Mutating a minibinder against a glycosyl transferase domain

A phenylalanine on the target's last helix, flanked by a tyrosine and several leucines, marked the middle of a hydrophobic strip with charged residues along its edges. The target was a glycosyl transferase family 1 domain-containing protein from Pseudomonadota, and the sequence used may represent one domain of it. The binder was a helical miniprotein of 85 residues.

Target sequence: MLPNLVTGFQGEPADIRDLQLPERYWLAVGTREPRKNIPWFVAAWQAARQQSPDVPELVLIGAPEHLPSELRAVHGLHFLNDLSDSQLHGVYRQAQRLWQPSYAEGFGLPVIEALSVGTPVAVASGSALDEITPAGSPRFSPTDSAALSQLMVQLASAPPEDPAPLKAWAAGYAEDAYRQRFNELLEELK

Starting binder sequence: IEVSDLSLDEVERFLLLLTRKAATADRSALGQYNFLFYGTLARLRARGSSARIRRIMRRQTRAFRRVTAPSRRRIARAAARARSR

In silico complex, binder last:
Amino acid sequence: MLPNLVTGFQGEPADIRDLQLPERYWLAVGTREPRKNIPWFVAAWQAARQQSPDVPELVLIGAPEHLPSELRAVHGLHFLNDLSDSQLHGVYRQAQRLWQPSYAEGFGLPVIEALSVGTPVAVASGSALDEITPAGSPRFSPTDSAALSQLMVQLASAPPEDPAPLKAWAAGYAEDAYRQRFNELLEELK
Amino acid sequence: IEVSDLSLDEVERFLLLLTRKAATADRSALGQYNFLFYGTLARLRARGSSARIRRIMRRQTRAFRRVTAPSRRRIARAAARARSR
């Protein structure tokens, strides 16, 4: 049993075959907040798909109406929302990689959630994401779309990563994060 | 300070605080209260399995799930969206 529960995923993952997702896909979370940088990220992904057929399809967690209309019916782009926690767990677990292109972040919960289930990540550099992401995980500039597209092409044919070190990182980070937040909120009871 | 440093009354008050905060949290903030709530339960369980600890865990979990039940929130939102066409 995990003594310090990882955020977001309680219990077993659901069978997600009824979501009809592609066999291989990358994942990103958040369509509503501009700081998530999703329209920019999708543009870089489209450019990467034009360069290489190996670049996987993309699944976004969030409602499509928060994005510009031209991004709502892009080939290979999928939207999921209103998922149960167990469905979200399954979607994270089956993804080939979670991408977090956020410009600025306070806490990078999707990154820790992906790592906790053994899913590799890639994150925008220059924010709190650097601290919570393993040193070996890819970084990219959140303002250089050409470099991001090149990284995507490179990662599209990368071999599967061993999930065990990723899960271990998430578990260790979760202990430190719990202790810090616990003590911050405990002050409210004084 | 760690959970083991708190009295059972203090742990119970902390769990209640998390439930109150979760009741008014949007989805983006709810994850952190889930994390803290279940993390605190795990640490409480590690202290032992006395009848009092089991009662605290049972009562607090029931209360927390009442305000955080994702299926109840999703069903209400889906029904509202269907009616708003």

All structures and binding effects described here were computed, and experiments might show something different.

In the starting model, the binder covered the strip with its N-terminal loop and its first two helices, meeting target residues Tyr178, Phe182, Leu185, Leu186 and Leu189. Each variant carried a single binder mutation and was compared with the current lead, the best design up to that point.

The first variant carried E2F, and predicted affinity fell. Binder Glu2, in the N-terminal loop, had only grazed target Arg179 and Phe182. The new ring lay against Arg179, but the binder shifted and its Gln32 lost a hydrogen bond to target Arg181. An acid near an arginine may offer an attraction that a ring does not fully replace. The starting design remained the current lead.

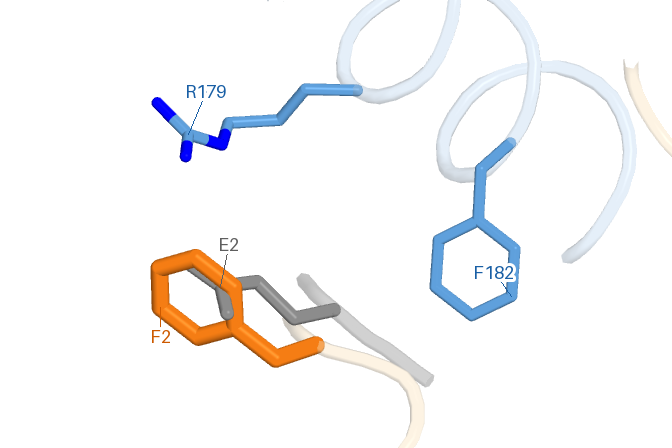
The E2F mutation, with the old side chain in gray, the new one in orange, and target Arg179 and Phe182 in blue. Here and below, any dashes link polar atoms that lie close in one sampled model; the text counts only contacts that most of the models share.

T40I, in the second helix, was expected to reduce affinity. Binder Thr40 had formed a hydrogen bond with target Tyr178. Isoleucine is branched like threonine but is larger and has no hydroxyl, so it cannot make that side-chain bond. This was a plausible cause, although the variant could not be placed reliably on the target. Thr40 was kept.

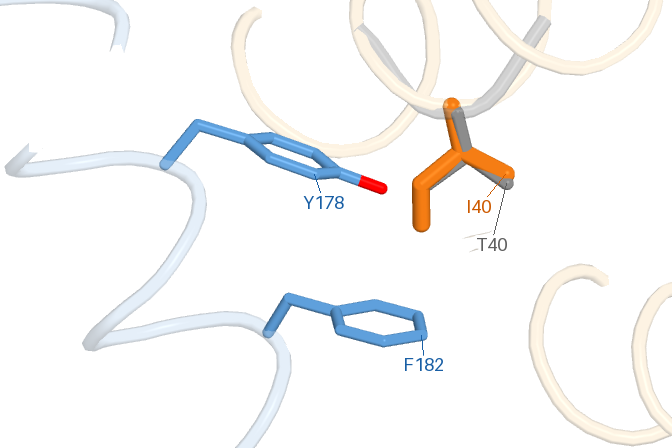
T40I with target Tyr178 and Phe182, the variant superimposed on the earlier design's pose.

With F14Y, in the first helix, predicted affinity stayed about the same. Binder Phe14 sat among target Phe182, Leu185, Leu186 and Leu189. Tyrosine kept those neighbors and added a hydrogen bond to the backbone of Phe182, while the binder moved and its Gln32 lost the bond to target Arg181. The gain and loss may have offset each other, and the current lead kept Phe14.

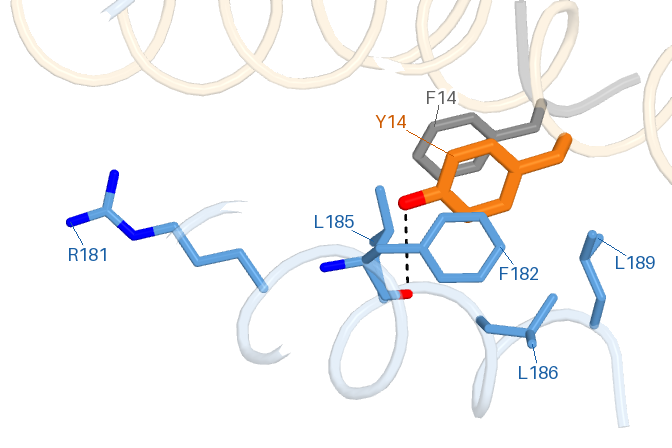
F14Y among target Arg181, Phe182, Leu185, Leu186 and Leu189.

G39A left predicted affinity essentially unchanged. Binder Gly39, in the second helix, had scarcely reached target Tyr178, whereas the alanine methyl rested against it in a shifted pose. Alanine generally suits a helix better than glycine, but neither that preference nor the added contact brought a clear benefit, and the mutation was not carried forward.

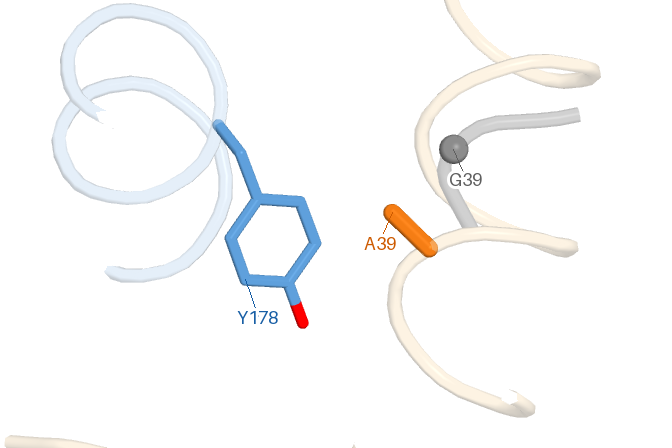
G39A beside target Tyr178.

At the binder's N-terminus, I1N made little difference to predicted affinity. Like isoleucine, asparagine touched target Leu186 and bonded through its backbone to target Asn183. It also made a side-chain hydrogen bond to Asn183, while the pose changed and binder Tyr38 left target Gln10. A hydrogen bond at a chain end probably competes with water and may be worth little. Ile1 stayed.

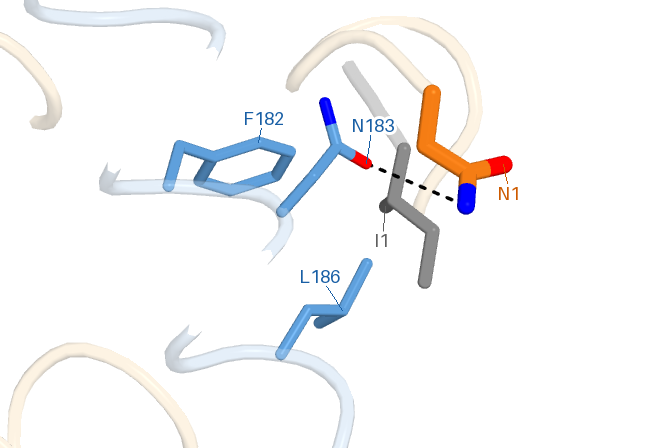
I1N with target Phe182, Asn183 and Leu186.

Next came V67T, in the third helix, and predicted affinity rose sharply. Neither valine nor threonine made a lasting contact with the target, yet the binder settled differently. Its Leu17 reached target Leu185, and its Arg27 formed a hydrogen bond to the backbone of target Thr133, though close to the like charge of target Arg139. Binder Val3, Phe35 and Tyr38 parted from target Tyr178, Ala174 and Gln10, respectively. The effect was presumably indirect, perhaps acting through the arrangement of the binder's helices, and these contacts did not explain its size. This variant became the current lead.

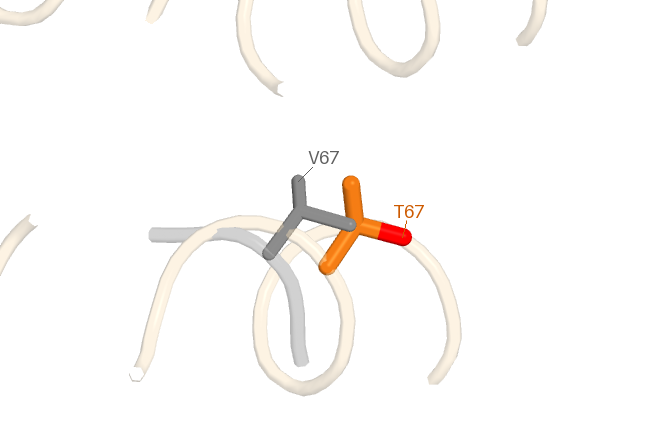
V67T, with the old binder superimposed on the new pose and no target residue near enough to draw.

P70R, a turn farther along that helix, was expected to enhance affinity. This position also had no stable contact with the target before or after. Binder Arg27 gave up its bond to target Thr133, moved away from target Arg139 and lay against target Glu131, while binder Gln32 lost contact with target Tyr173. Proline cannot donate a backbone hydrogen bond, so replacing it may have steadied the helix, and the kinder charge environment of Arg27 may also have helped. The current lead now carried V67T and P70R.

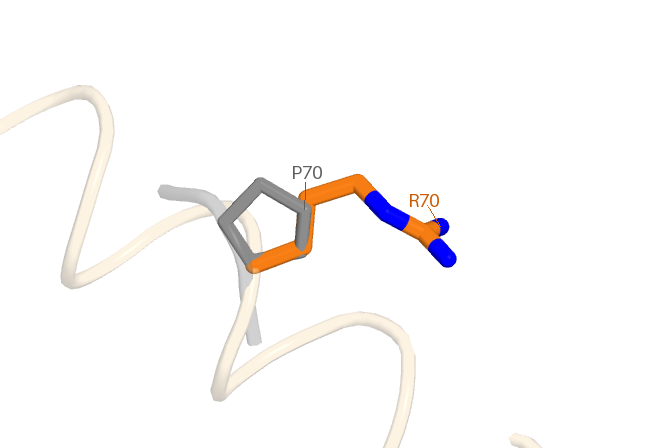
P70R, with the old binder overlaid on the new pose and no target residue within drawing range.

Predicted affinity held about level with L17F. Binder Leu17, in the first helix, touched target Leu185 and Leu189. Phenylalanine kept both and extended to target Glu188, but neighboring binder Lys21 lost its contact with Leu185. The larger side chain seemed to redistribute the packing without improving it, and Leu17 was retained.

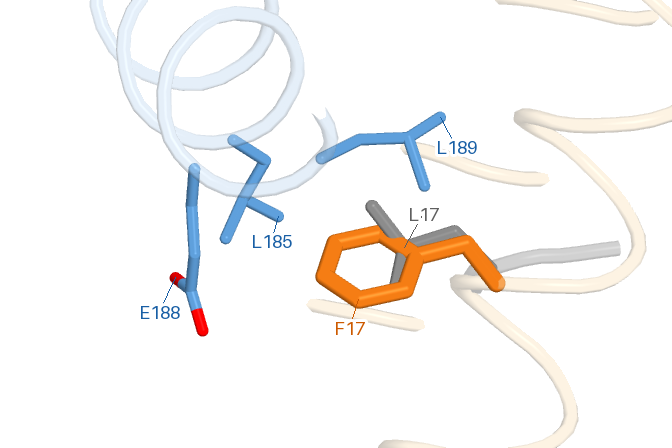
L17F against target Leu185, Glu188 and Leu189.

F14R caused a steep fall in predicted affinity. The binder's phenylalanine had nestled among target Phe182, Leu185, Leu186 and Leu189, and no dependable pose emerged with arginine in its place. Since tyrosine had been tolerated, the likely reading was that this patch accepted a ring bearing a hydroxyl but not a flexible, charged side chain, which is costly to remove from water. The mutation was dropped.

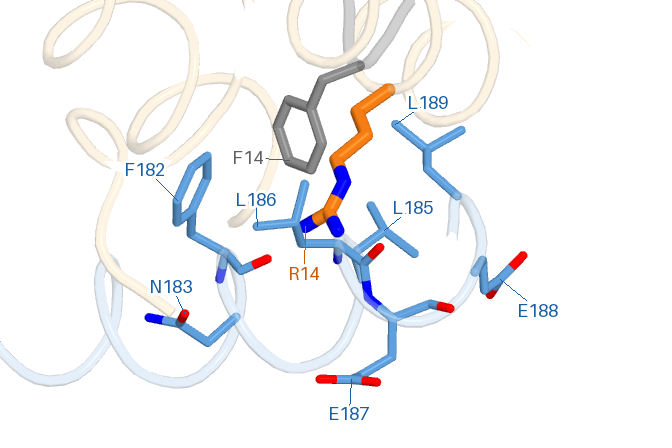
F14R near target Phe182, Leu185, Leu186 and Leu189, the variant superimposed on the earlier design's pose.

R72M, in the third helix, was expected to reduce affinity greatly. In the current lead, binder Arg72 lay along target Ser127 and Ala128 and formed a salt bridge with target Glu131. Methionine instead met target Arg35 and Ala104 in an altered pose. Binder Arg27 and Leu30 came away from Glu131, binder Asn34 lost its bond to the backbone of target Gly106, and binder Glu2 approached the like-charged target Glu175. The salt bridge appeared to anchor this side of the interface, and Arg72 was kept.

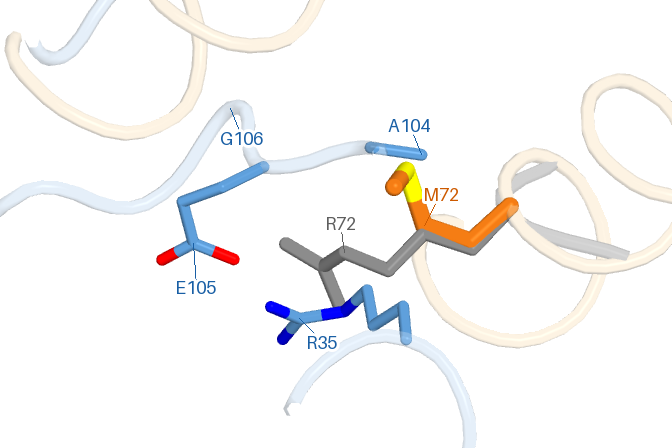
R72M with target Arg35, Ala104, Glu105 and Gly106, the old binder overlaid on the new pose.

When V3Y was introduced into the N-terminal loop, predicted affinity fell. Both side chains leaned on target Phe182, so the contacts offered no clear explanation. A compact valine may simply have fitted the loop better than a bulky tyrosine that found no new partner. The current lead was unchanged.

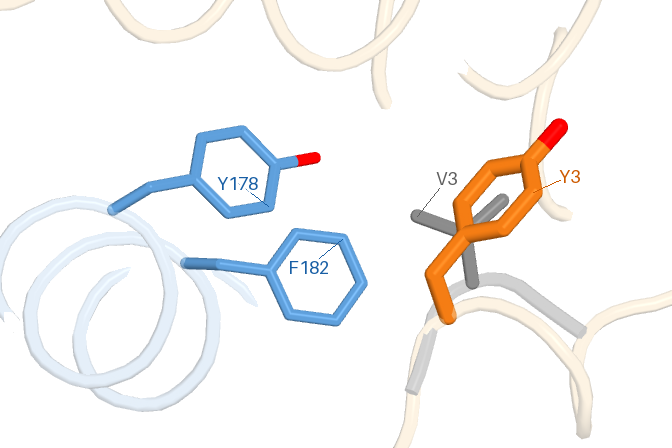
V3Y beside target Tyr178 and Phe182.

The R45M variant showed a large drop in predicted affinity. Binder Arg45, in the second helix, touched target Leu2, and so did methionine. The contacts therefore did not account for the loss, though arginine's charge or its role within the binder might have mattered. The variant was set aside.

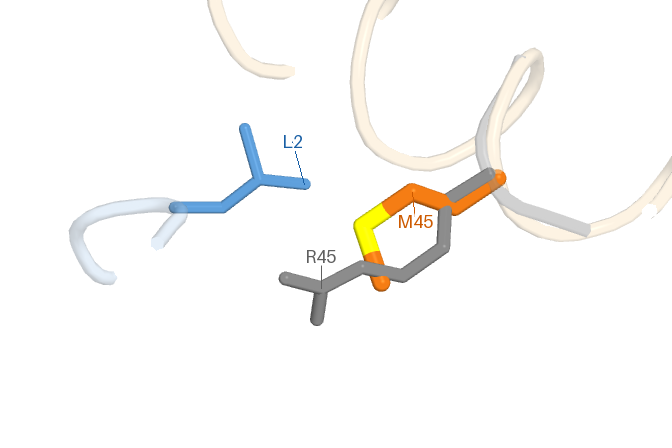
R45M next to target Leu2, with the old binder superimposed on the new pose.

At the same position, R45Y was also expected to reduce affinity strongly. Tyrosine preserved the contact with target Leu2. Elsewhere, binder Phe35 exchanged target Phe107 for Val6, and binder Arg72 lost both its contact with target Ala128 and its salt bridge to Glu131. Because methionine had fared badly without those changes, the shared cause was more likely the removal of arginine itself. Arg45 stayed.

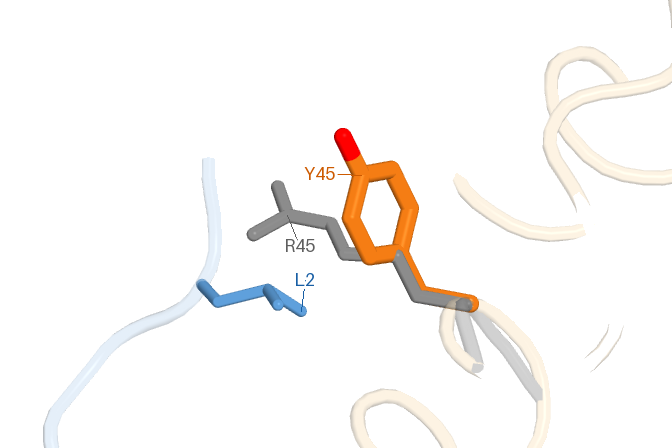
R45Y next to target Leu2, with the old binder superimposed on the new pose.

I1Q had no appreciable effect on predicted affinity. Glutamine reproduced the backbone hydrogen bond to target Asn183 and the contact with target Leu186, while binder Gln32 came to rest against target Arg181. Together with I1N, this suggested a tolerant first position, as might be expected where the hydrogen bond comes from the main chain. The current lead kept Ile1.

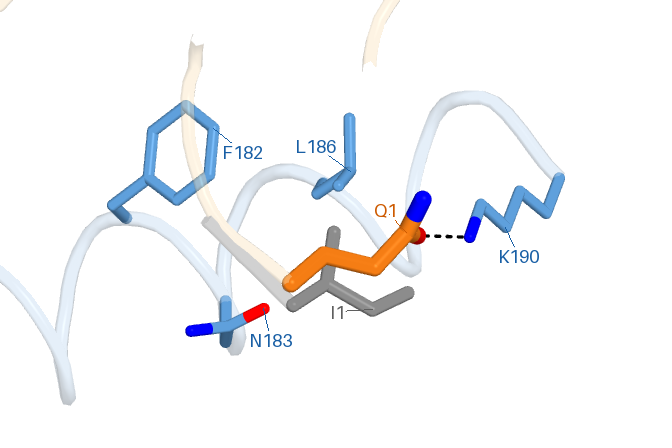
I1Q with target Phe182, Asn183, Leu186 and Lys190.

With N34I, in the second helix, predicted affinity rose. Binder Asn34 had formed a hydrogen bond to the backbone of target Gly106, whereas isoleucine fitted against target Phe107, Ala128 and Glu131. Binder Gln32 regained target Tyr173, and binder Arg72 traded its contact with Ala128 for one with target Gly126 and a hydrogen bond to the backbone of target Ser127. Nonpolar bulk beside the ring and methyl group of the target was apparently worth more than the old polar bond. N34I joined V67T and P70R in the current lead.

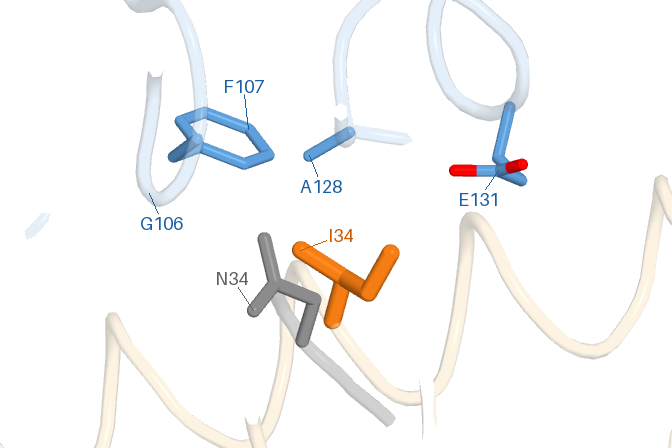
N34I among target Gly106, Phe107, Ala128 and Glu131.

A46E was predicted to leave affinity much as it was. Binder Ala46, in the second helix, had no persistent target contact, and glutamate only brushed target Met1. The new charge probably remained in solvent at the rim of the interface, and the mutation was not adopted.

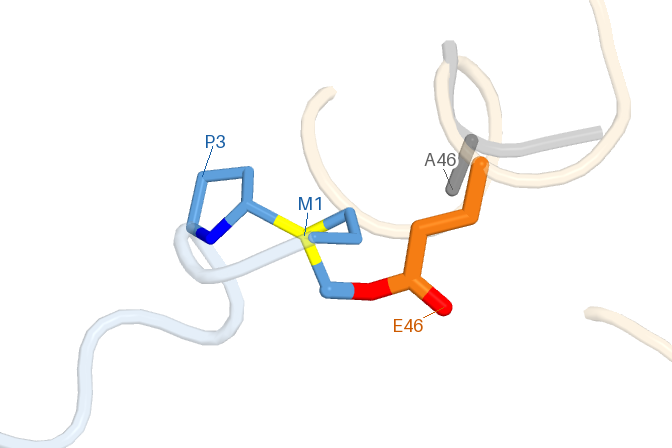
A46E near target Met1 and Pro3.

After K21R, in the first helix, predicted affinity fell sharply. Binder Lys21 had combined a salt bridge to target Glu188 with a contact on target Leu185, and arginine kept only the bridge. The binder shifted, its Arg27 and Leu30 leaving target Glu131, its Gln32 losing a bond to the backbone of target Gly172, and its Arg72 nearing the positive target Arg35. New contacts from binder Ile34 to target Gly106 and from binder Leu36 to target Phe182 evidently did not compensate. L17F had removed the same Leu185 contact harmlessly, so the wider rearrangement seemed the likelier cause. Lys21 was retained.

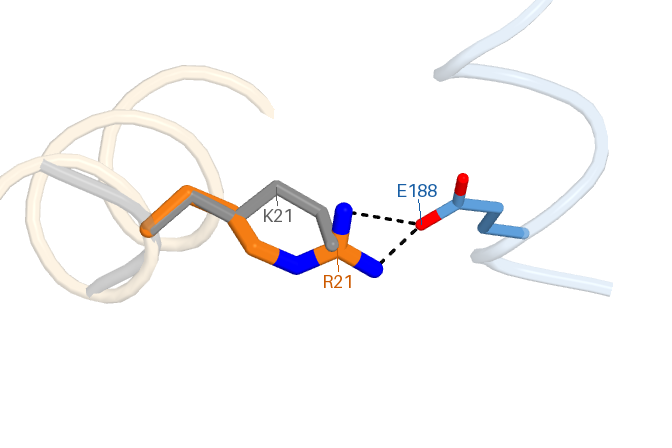
K21R with target Glu188, the old binder overlaid on the new pose.

L6M, in the N-terminal loop, was expected to reduce affinity. Binder Leu6 spanned target Phe182 and Leu186, whereas methionine reached only Phe182. Binder Leu36 gained a contact with Phe182, but binder Arg27, Gln32 and Phe35 separated from target Glu131, Tyr173 and Leu5, respectively. Branched leucine probably filled this spot better than the slimmer, more flexible methionine, and it was kept.

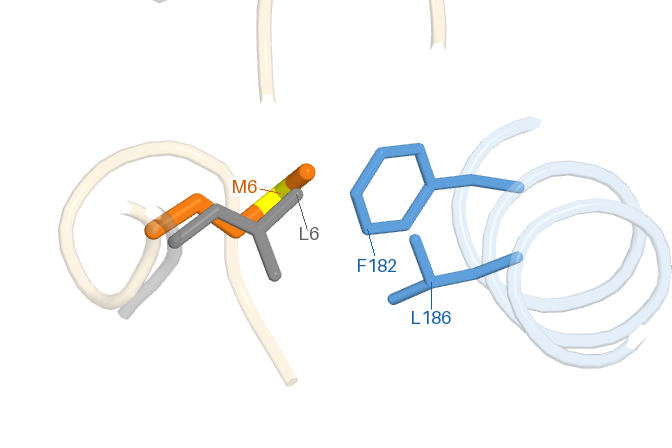
L6M beside target Phe182 and Leu186.

The best design overall carried N34I, V67T and P70R. Its predicted affinity was far higher than that of the starting design, and its interface was modelled with confidence.

Final binder sequence: IEVSDLSLDEVERFLLLLTRKAATADRSALGQYIFLFYGTLARLRARGSSARIRRIMRRQTRAFRRTTARSRRRIARAAARARSR

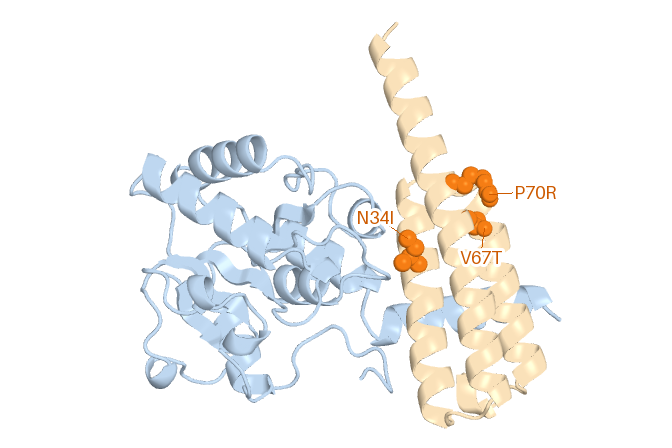
The whole final complex, with the target in pale blue, the binder in pale orange and the side chains that differ from the start as orange spheres.

The predictions favored a binder that covered the target's hydrophobic strip with closely fitting nonpolar side chains. That meant an aromatic ring at binder position 14, valine at 3, leucine at 6, and leucine or phenylalanine at 17, with binder Phe35 and Leu36 lying against target Tyr178. Along the edges, they favored Thr40 bonded to target Tyr178 and Lys21 paired with target Glu188. Binder Glu2 and Arg43 added salt bridges to target Arg179 and Glu175 in the final model, although Arg43, like Phe35 and Leu36, was never varied.

At the neighboring patch around target Phe107, Ala128 and Glu131, the predictions favored a branched hydrophobic residue at binder position 34 and an arginine at 72 to meet the acid. They also preferred threonine at 67 and arginine at 45 and 70, for reasons that direct contacts left unclear. Binder positions 1, 39 and 46 tolerated the mutations tried but gained nothing from them. The changes to avoid, by these predictions, were placing a charge at 14, removing the hydroxyl at 40, replacing the arginine at 45 or 72 with an uncharged residue, putting large rings at 2 or 3, and making the seemingly conservative swaps to methionine at 6 or arginine at 21.